# Maturing a Nanobody Against the LeuA Allosteric Domain, One Change at a Time

The target is the 2-isopropylmalate synthase LeuA allosteric (dimerisation) domain-containing protein from the Terrabacteria group.

Target sequence: MGAARLRVNRLKVEREGGRVRVDVELSHNGQTTLGHGESAEGQQPTVLAAAAATVAALNEFLPAPWRLRCDAAVTQSVAQRDTVIVELQLRSEEVEERLVGSAVADRIPEEAAVRAVLNAAERRTTPLL

Starting nanobody, numbered sequentially along the chain: QVQLVESGGGSVQAGGSLRLSCAASGYTSRIAFVAWFRQAPGKGDERVAVIMIKSGTTNYADSVKGRFTISQDNAKNTVYLQMNSLKPEDTALYYCASEIAIKGRLGDTNWGQGTQVTVSS

Folding the sequences together gives this model.
Amino acid sequence: MGAARLRVNRLKVEREGGRVRVDVELSHNGQTTLGHGESAEGQQPTVLAAAAATVAALNEFLPAPWRLRCDAAVTQSVAQRDTVIVELQLRSEEVEERLVGSAVADRIPEEAAVRAVLNAAERRTTPLL
Amino acid sequence: QVQLVESGGGSVQAGGSLRLSCAASGYTSRIAFVAWFRQAPGKGDERVAVIMIKSGTTNYADSVKGRFTISQDNAKNTVYLQMNSLKPEDTALYYCASEIAIKGRLGDTNWGQGTQVTVSS
């Protein structure tokens, strides 16, 4: 891999009053971006919020007219371990491509959602960053 | 498959200009974009410019805005990087990358080998 890698600088998850707010900070080549997501409490809404926050942060690195959209994020048990699976749509003038990524939830599912988004997007977006 | 070959690199004094070329061959009719990257000693790769081939839309890194211009000559399957007002910090290996799009999907990235640009004080 010849290009600089995206890094997750910070993941902040706040739970209050039945709501979850997620902030994701990414860095690339000394630049940082911030993405926000919010949901009701619950496993599936929370991982979706984390995935959406990650996509928002990623989109700040992409040149127009390229955009990602988070269409789905779910947690599923695979081989007795929880895995977050995400589905993204990558769009531009002549591209509309579904990307799928996954990550095992080693600590919290929100962190796995972040890694799943990066897993889904990295190969297709690297030459655009 | 698309093959990319860069040319036009060389040495120049600060304030000078160079024009780099990225010539594409192979399956060129479906190239979606061409990007120019540079790798300076001790630094990570930086995408300096990108052009969307169909629309001509361009984007630049902040470090080169106003000094570099990306353009295309579709008849020659070539993308250019005009570099003006060069600074010593522009010294790097410059290389291009592209991806093709077929039925709305991107293929794998095609990378060129690069051309060296050296800017002296």

Every structure and every binding outcome described here comes from computation, and none has been measured in a laboratory.

## Design 1: S to H at position 55 and T to I at position 109

This design joins two changes, S to H at position 55 in CDR2 and T to I at position 109 in CDR3. It ranks far lower than the starting nanobody, which therefore remains the incumbent, the best design so far. In the incumbent, the binder's S55 hydrogen-bonds to the target's E93, in a loop, while T109 rests against P127, in a helix. With both changes made, the model can no longer place either new residue with confidence. Histidine is much bulkier than serine and isoleucine lacks threonine's hydroxyl, so either could be disruptive, but the pair was made together and the blame cannot be divided.

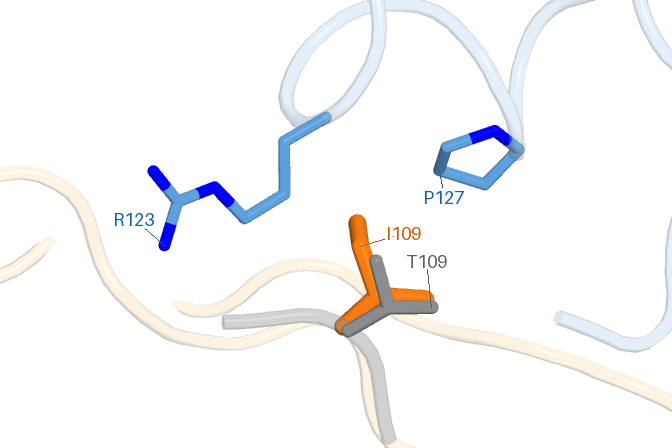
Close-up of T to I at position 109, laid onto the earlier design's pose, with the old side chain in gray, the new one in orange and the target's R123 and P127 in blue. Dashes in these pictures mark polar contacts in a single prediction; some don't hold up in repeat predictions, and the text doesn't count them.

## Design 2: A to V at position 101

The change is A to V at position 101 in CDR3. The modelled interaction is essentially unchanged, and the starting nanobody stays the incumbent. A101 only grazes the target's E94 and V95, whereas V101 makes fuller contact with both. Elsewhere, the binder's K54 gains a salt bridge with E94, but S55 and T57 lose their hydrogen bonds to E93, and N59 loses its bond to the backbone of A64. A plausible reading is that the extra nonpolar contact and the new salt bridge are offset by the lost hydrogen bonds.

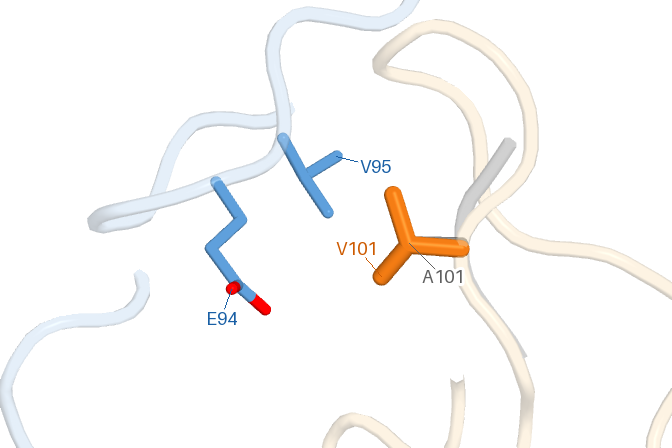
Close-up of A to V at position 101, with the target's E94 and V95.

## Design 3: M to N at position 52

Here the change is M to N at position 52 in CDR2. The design falls far below the incumbent, which is still the starting nanobody. M52 lies against the target's P65 and W66, two nonpolar loop residues. Once asparagine replaces it, the model offers no reliable placement for the residue. The likely reason is that asparagine is shorter and polar, a poor substitute for methionine's long, greasy side chain beside proline and tryptophan.

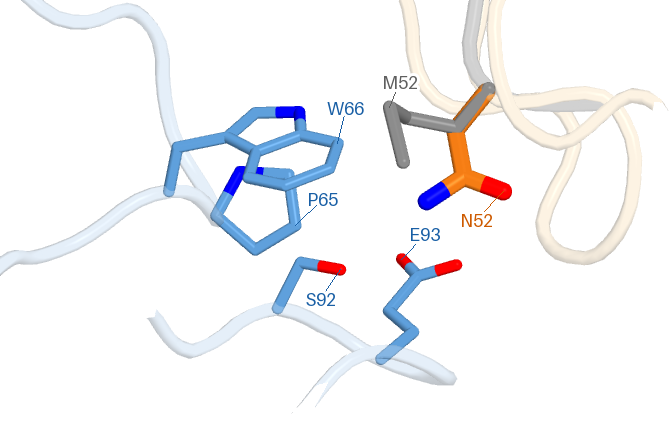
Close-up of M to N at position 52, laid onto the earlier design's pose, with the target's P65, W66, S92 and E93.

## Design 4: A to V at position 32 and K to G at position 103

Two changes arrive together, A to V at position 32 in CDR1 and K to G at position 103 in CDR3. The modelled interaction gets stronger, and this design becomes the incumbent. A32 touches only the target's E94, while V32 reaches W66 and V95 as well. Position 103 has no steady contact with the target either before or after. Valine's larger nonpolar side chain probably suits W66 and V95, but the contribution of the glycine is not isolated, so the gain belongs to the pair. M52 also picks up a contact with E93.

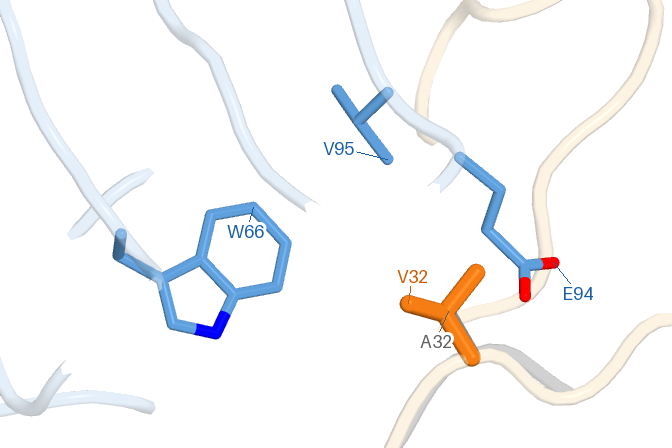
Close-up of A to V at position 32, with the target's W66, E94 and V95.

## Design 5: S to T at position 55

The change is S to T at position 55, in CDR2. This design ranks lower, so the incumbent keeps V32 and G103 with serine at 55. Before the change, S55 hydrogen-bonds to the target's E93; afterward, T55 merely brushes it. V32 also loses its contact with V95, and M52 its contact with E93. Threonine still carries a hydroxyl, but it has an extra methyl group, and that added bulk may be enough to disturb the bond to E93.

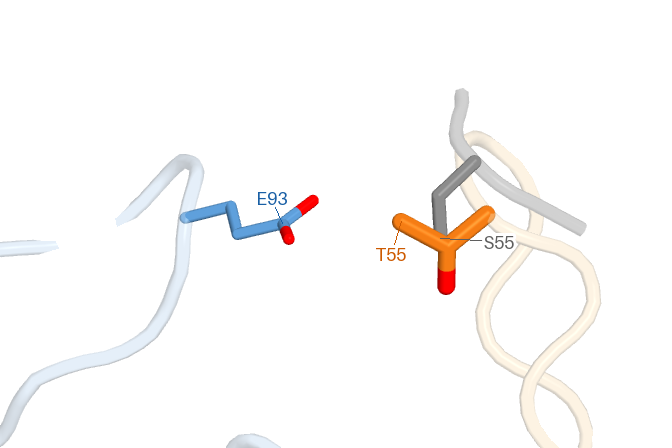
Close-up of S to T at position 55, with the target's E93.

## Design 6: G to K at position 104

At position 104 in CDR3, G becomes K. The modelled interaction gets stronger, and the design with K104 takes over as the incumbent. G104 already forms a backbone-to-backbone hydrogen bond with the target's E96, on a strand. K104 keeps that bond and adds a side chain that lies against E96. Lysine is positively charged and glutamate negatively charged, so attraction between them is a reasonable explanation, although the model shows no distinct salt bridge.

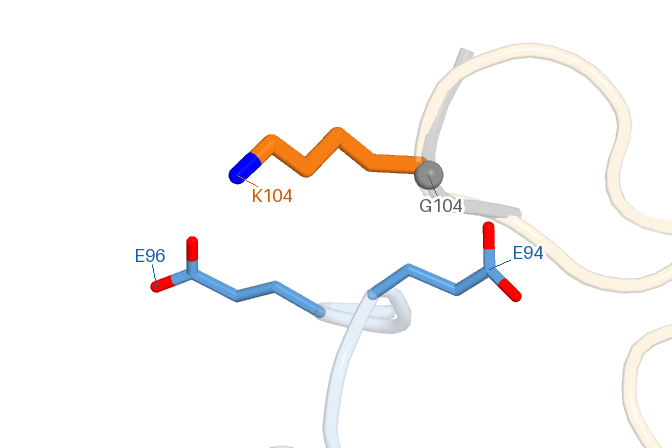
Close-up of G to K at position 104, with the target's E94 and E96.

## Design 7: S to T at position 55, now beside K104

The S to T change at position 55 returns, this time in the incumbent that carries K104. The design ranks far lower, and the incumbent is unchanged. Again S55's hydrogen bond to the target's E93 disappears, leaving T55 with only a glancing contact. M52 also loses E93, and the binder's framework residue W111 loses P127. The same loss of the E93 bond in two different backgrounds makes it the likeliest common cause. The contacts do not fully explain why the predicted penalty is larger here.

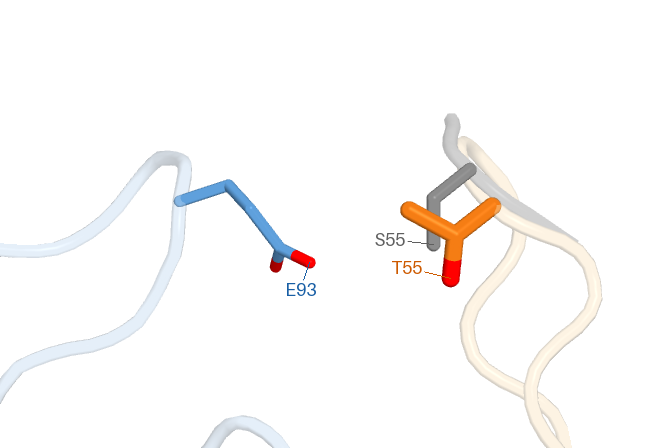
Close-up of S to T at position 55 in the design carrying K104, with the target's E93.

## Design 8: E to K at position 99

The change is E to K at position 99 in CDR3, which reverses the side chain's charge. The modelled interaction gets weaker, and the design with K104 and E99 stays the incumbent. E99 lightly touches the target's R123 and P127. K99 sits more firmly against P127, yet L106 loses both its backbone hydrogen bond to R124 and its packing there, and W111 lets go of P127. Lysine brings a positive charge toward a helix that already presents two arginines, so repulsion is a likely contributor.

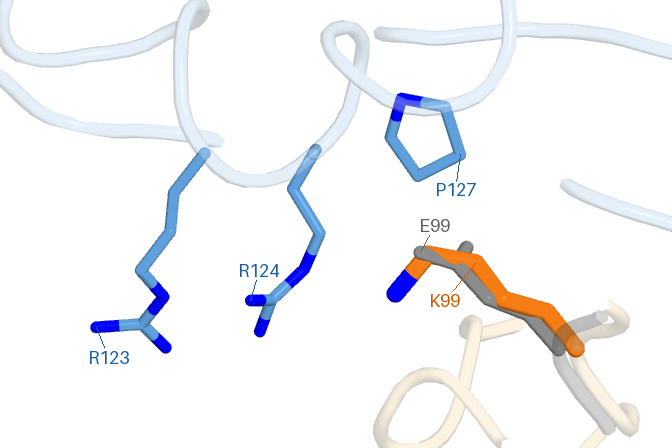
Close-up of E to K at position 99, with the target's R123, R124 and P127.

## Design 9: E to T at position 99

The same position is changed again, now E to T at position 99. This design ranks higher, and T99 joins V32, G103 and K104 in the new incumbent. The contacts say little about why. E99 has only light contact with the target's R123 and P127, and T99 has only a light contact with P127. Giving up a negative charge near R123 might be expected to cost something, so the predicted gain remains unexplained. What can be said is that a small, neutral side chain is acceptable here.

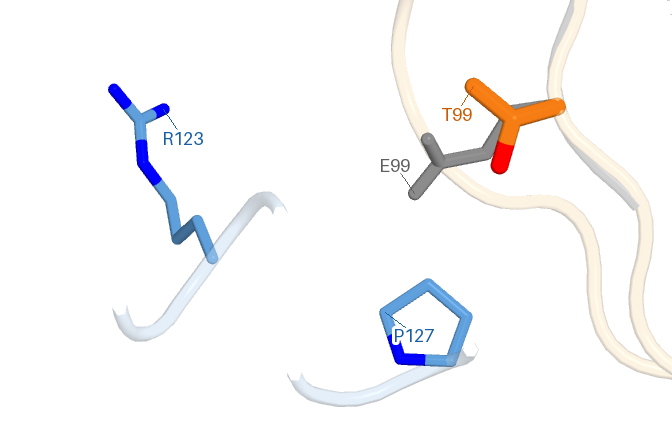
Close-up of E to T at position 99, with the target's R123 and P127.

## Design 10: M to G at position 52 and N to M at position 59

Two CDR2 changes are combined, M to G at position 52 and N to M at position 59. The design ranks far lower, leaving the incumbent with T99 in place. M52 covers the target's P65, W66 and E93, while N59 lies on P63 and its side chain hydrogen-bonds to the backbone of A64. Neither replacement gets a dependable position in the model. Glycine has no side chain to cover P65 and W66, and methionine cannot replace asparagine's polar side-chain bond. Both losses are plausible causes, but the design does not separate them.

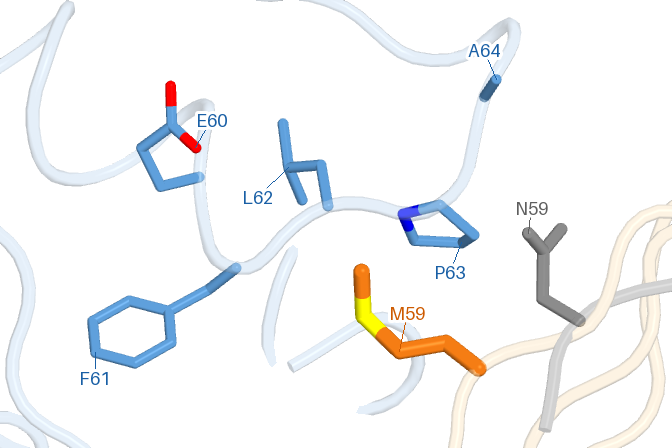
Close-up of N to M at position 59, with the target's E60, F61, L62, P63 and A64.

## Design 11: N to I at position 59

This time position 59 is changed alone, N to I. The modelled interaction becomes much weaker, and the incumbent stays as it was. I59 still rests on the target's P63, just as N59 does, but the hydrogen bond to the backbone of A64 is gone. The neighboring V50 also loses its contact with P63. Since the nonpolar contact at 59 survives, the missing polar bond is the more likely reason for the drop: isoleucine's side chain cannot form one.

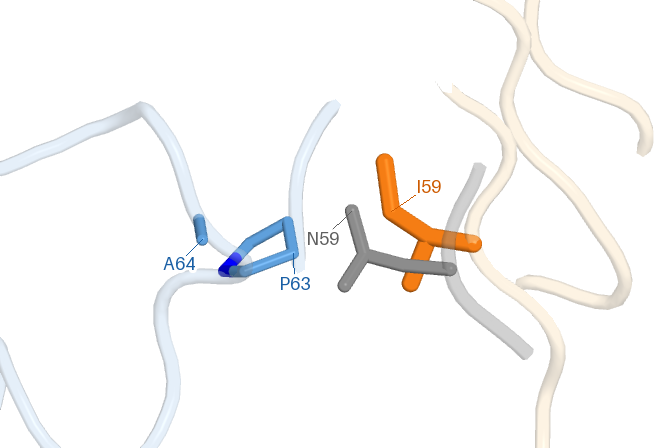
Close-up of N to I at position 59, with the target's P63 and A64.

## Design 12: V to Y at position 50 and L to Y at position 106

Tyrosine goes in at two places, V to Y at position 50 in CDR2 and L to Y at position 106 in CDR3. This design ranks far below the incumbent, which is kept. V50 rests on the target's P63. L106 does more: its side chain lies among W66, V95 and R124, and its backbone hydrogen-bonds to E97 and R124. After the changes, neither tyrosine has a trustworthy placement. Tyrosine is larger than both residues it replaces and carries a polar hydroxyl, so crowding is possible at either site, and the two effects cannot be told apart.

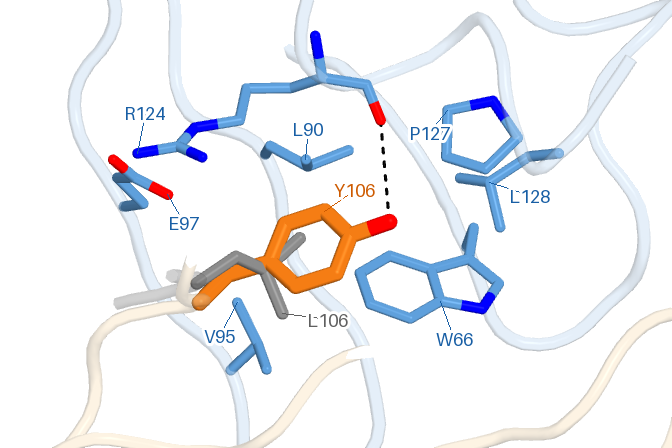
Close-up of L to Y at position 106, with the target's W66, L90, V95, E97, R124, P127 and L128.

## Design 13: L to W at position 106

Position 106 is now changed on its own, L to W. The design ranks far lower, and the incumbent still has leucine there. L106 offers a medium-sized nonpolar side chain to the target's W66, V95 and R124, along with backbone hydrogen bonds to E97 and R124. The model cannot settle W106 into a convincing position. Tryptophan is also nonpolar but far bulkier, which suggests that size, rather than greasiness, is the problem.

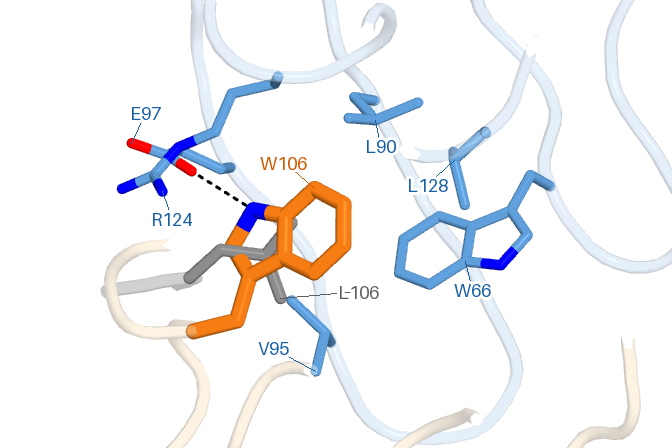
Close-up of L to W at position 106, with the target's W66, L90, V95, E97, R124 and L128.

## Design 14: S to A at position 55

The change is S to A at position 55, which removes the hydroxyl and adds no bulk. The modelled interaction gets weaker, and the incumbent retains S55. A55 only skims the target's E93, where serine hydrogen-bonds to it. M52 loses its contact with E93, and N59 loses its hydrogen bond to the backbone of A64. Alanine has no side-chain group able to hydrogen-bond, so the loss of the E93 bond is the simplest explanation.

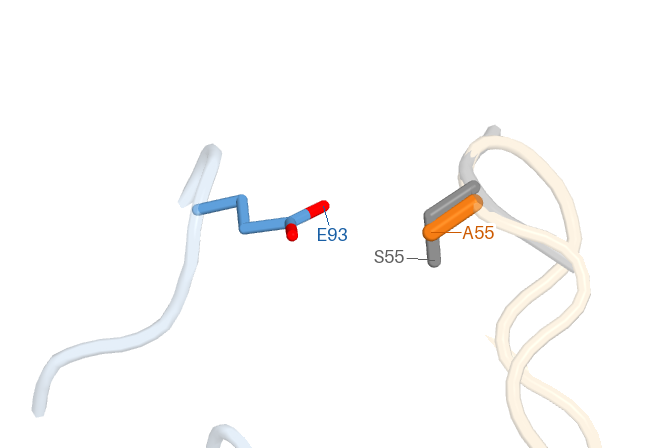
Close-up of S to A at position 55, with the target's E93.

## Design 15: R to A at position 105

In CDR3, R becomes A at position 105. The predicted ranking barely moves, and the incumbent keeps its arginine. R105 lies against the target's E97, an oppositely charged partner, but it is also close to the positively charged R124. A105 still touches E97, and the binder's D45 gains a hydrogen bond to the backbone of A3. Arginine's attraction to one neighbor and repulsion from the other may roughly cancel, which would explain why so large a trim changes so little.

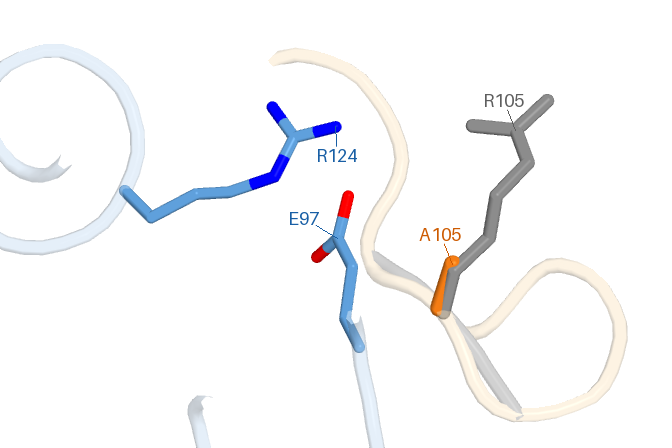
Close-up of R to A at position 105, with the target's E97 and R124.

## Design 16: N to W at position 59 and L to P at position 106

This design combines N to W at position 59 with L to P at position 106. It ranks far lower, and the incumbent is retained. The binder gives up N59, with its contact to the target's P63 and its bond to the backbone of A64, and L106, with its packing on W66, V95 and R124 and its backbone bonds to E97 and R124. Neither new residue is placed reliably. Proline restricts the backbone, a likely risk where the backbone itself bonds to the target, but tryptophan at 59 may be equally at fault.

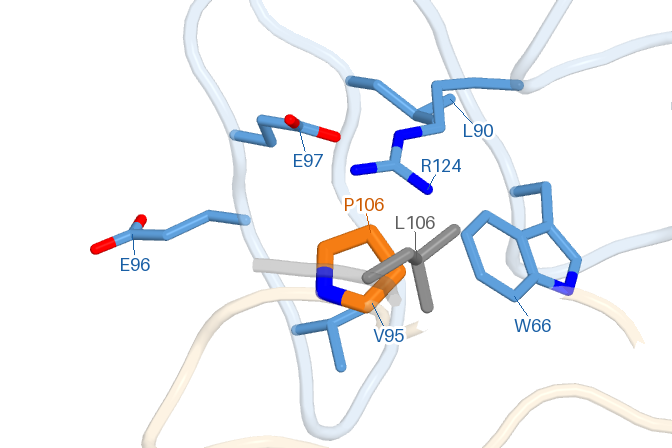
Close-up of L to P at position 106, with the target's W66, L90, V95, E96, E97 and R124.

## The best design

The overall best is Design 9, which differs from the starting nanobody by V32, T99, G103 and K104. Its modelled interaction is much stronger than the starting point's, and its predicted interface is confident.

Best nanobody sequence: QVQLVESGGGSVQAGGSLRLSCAASGYTSRIVFVAWFRQAPGKGDERVAVIMIKSGTTNYADSVKGRFTISQDNAKNTVYLQMNSLKPEDTALYYCASTIAIGKRLGDTNWGQGTQVTVSS

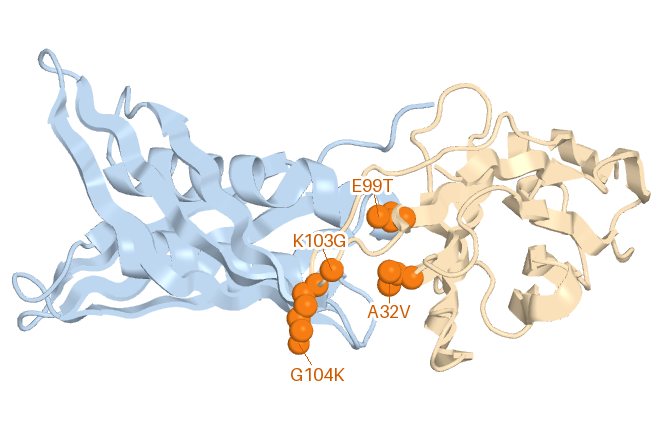
The whole final complex, with the target in pale blue, the binder in pale orange and the side chains that differ from the start as orange spheres.

## What this target wants from a binder

The predictions favor a binder that matches nonpolar surface with nonpolar side chains and keeps a few precise hydrogen bonds. Around the target's W66, leucine at 106 and methionine at 52 look most valuable. Tryptophan at 106 is predicted to be very costly on its own, while tyrosine and proline fail there only in combined designs. At 52, polar asparagine fares badly alone, and glycine does so alongside another change. Valine at 32 fits the same nonpolar theme, though its benefit was never separated from that of glycine at 103.

Two CDR2 positions call for small or polar side chains that hydrogen-bond. Serine at 55 serves E93, and both threonine and alanine weaken the modelled interaction. Asparagine at 59 reaches the backbone of A64, and isoleucine, which keeps the nonpolar contact but not the bond, is strongly disfavored.

Charge matters at the edges. Lysine at 104 suits the glutamate-rich strand around E96, whereas lysine at 99 does poorly near R123 and R124, where neutral threonine is preferred for reasons the contacts leave open. Positions 101 and 105 appear tolerant, since valine and alanine, respectively, make little difference there.

Several other contacts were never tested by a change. In the final model, the binder's F33 covers W66, P127 and L128, D45 bonds to the backbone of G2, and R47 bonds to the backbone of L128. Keeping them is the cautious choice. What the predictions advise against is bulk at 106, polarity at 52, the loss of the hydrogen bonds at 55 and 59, and added positive charge at 99.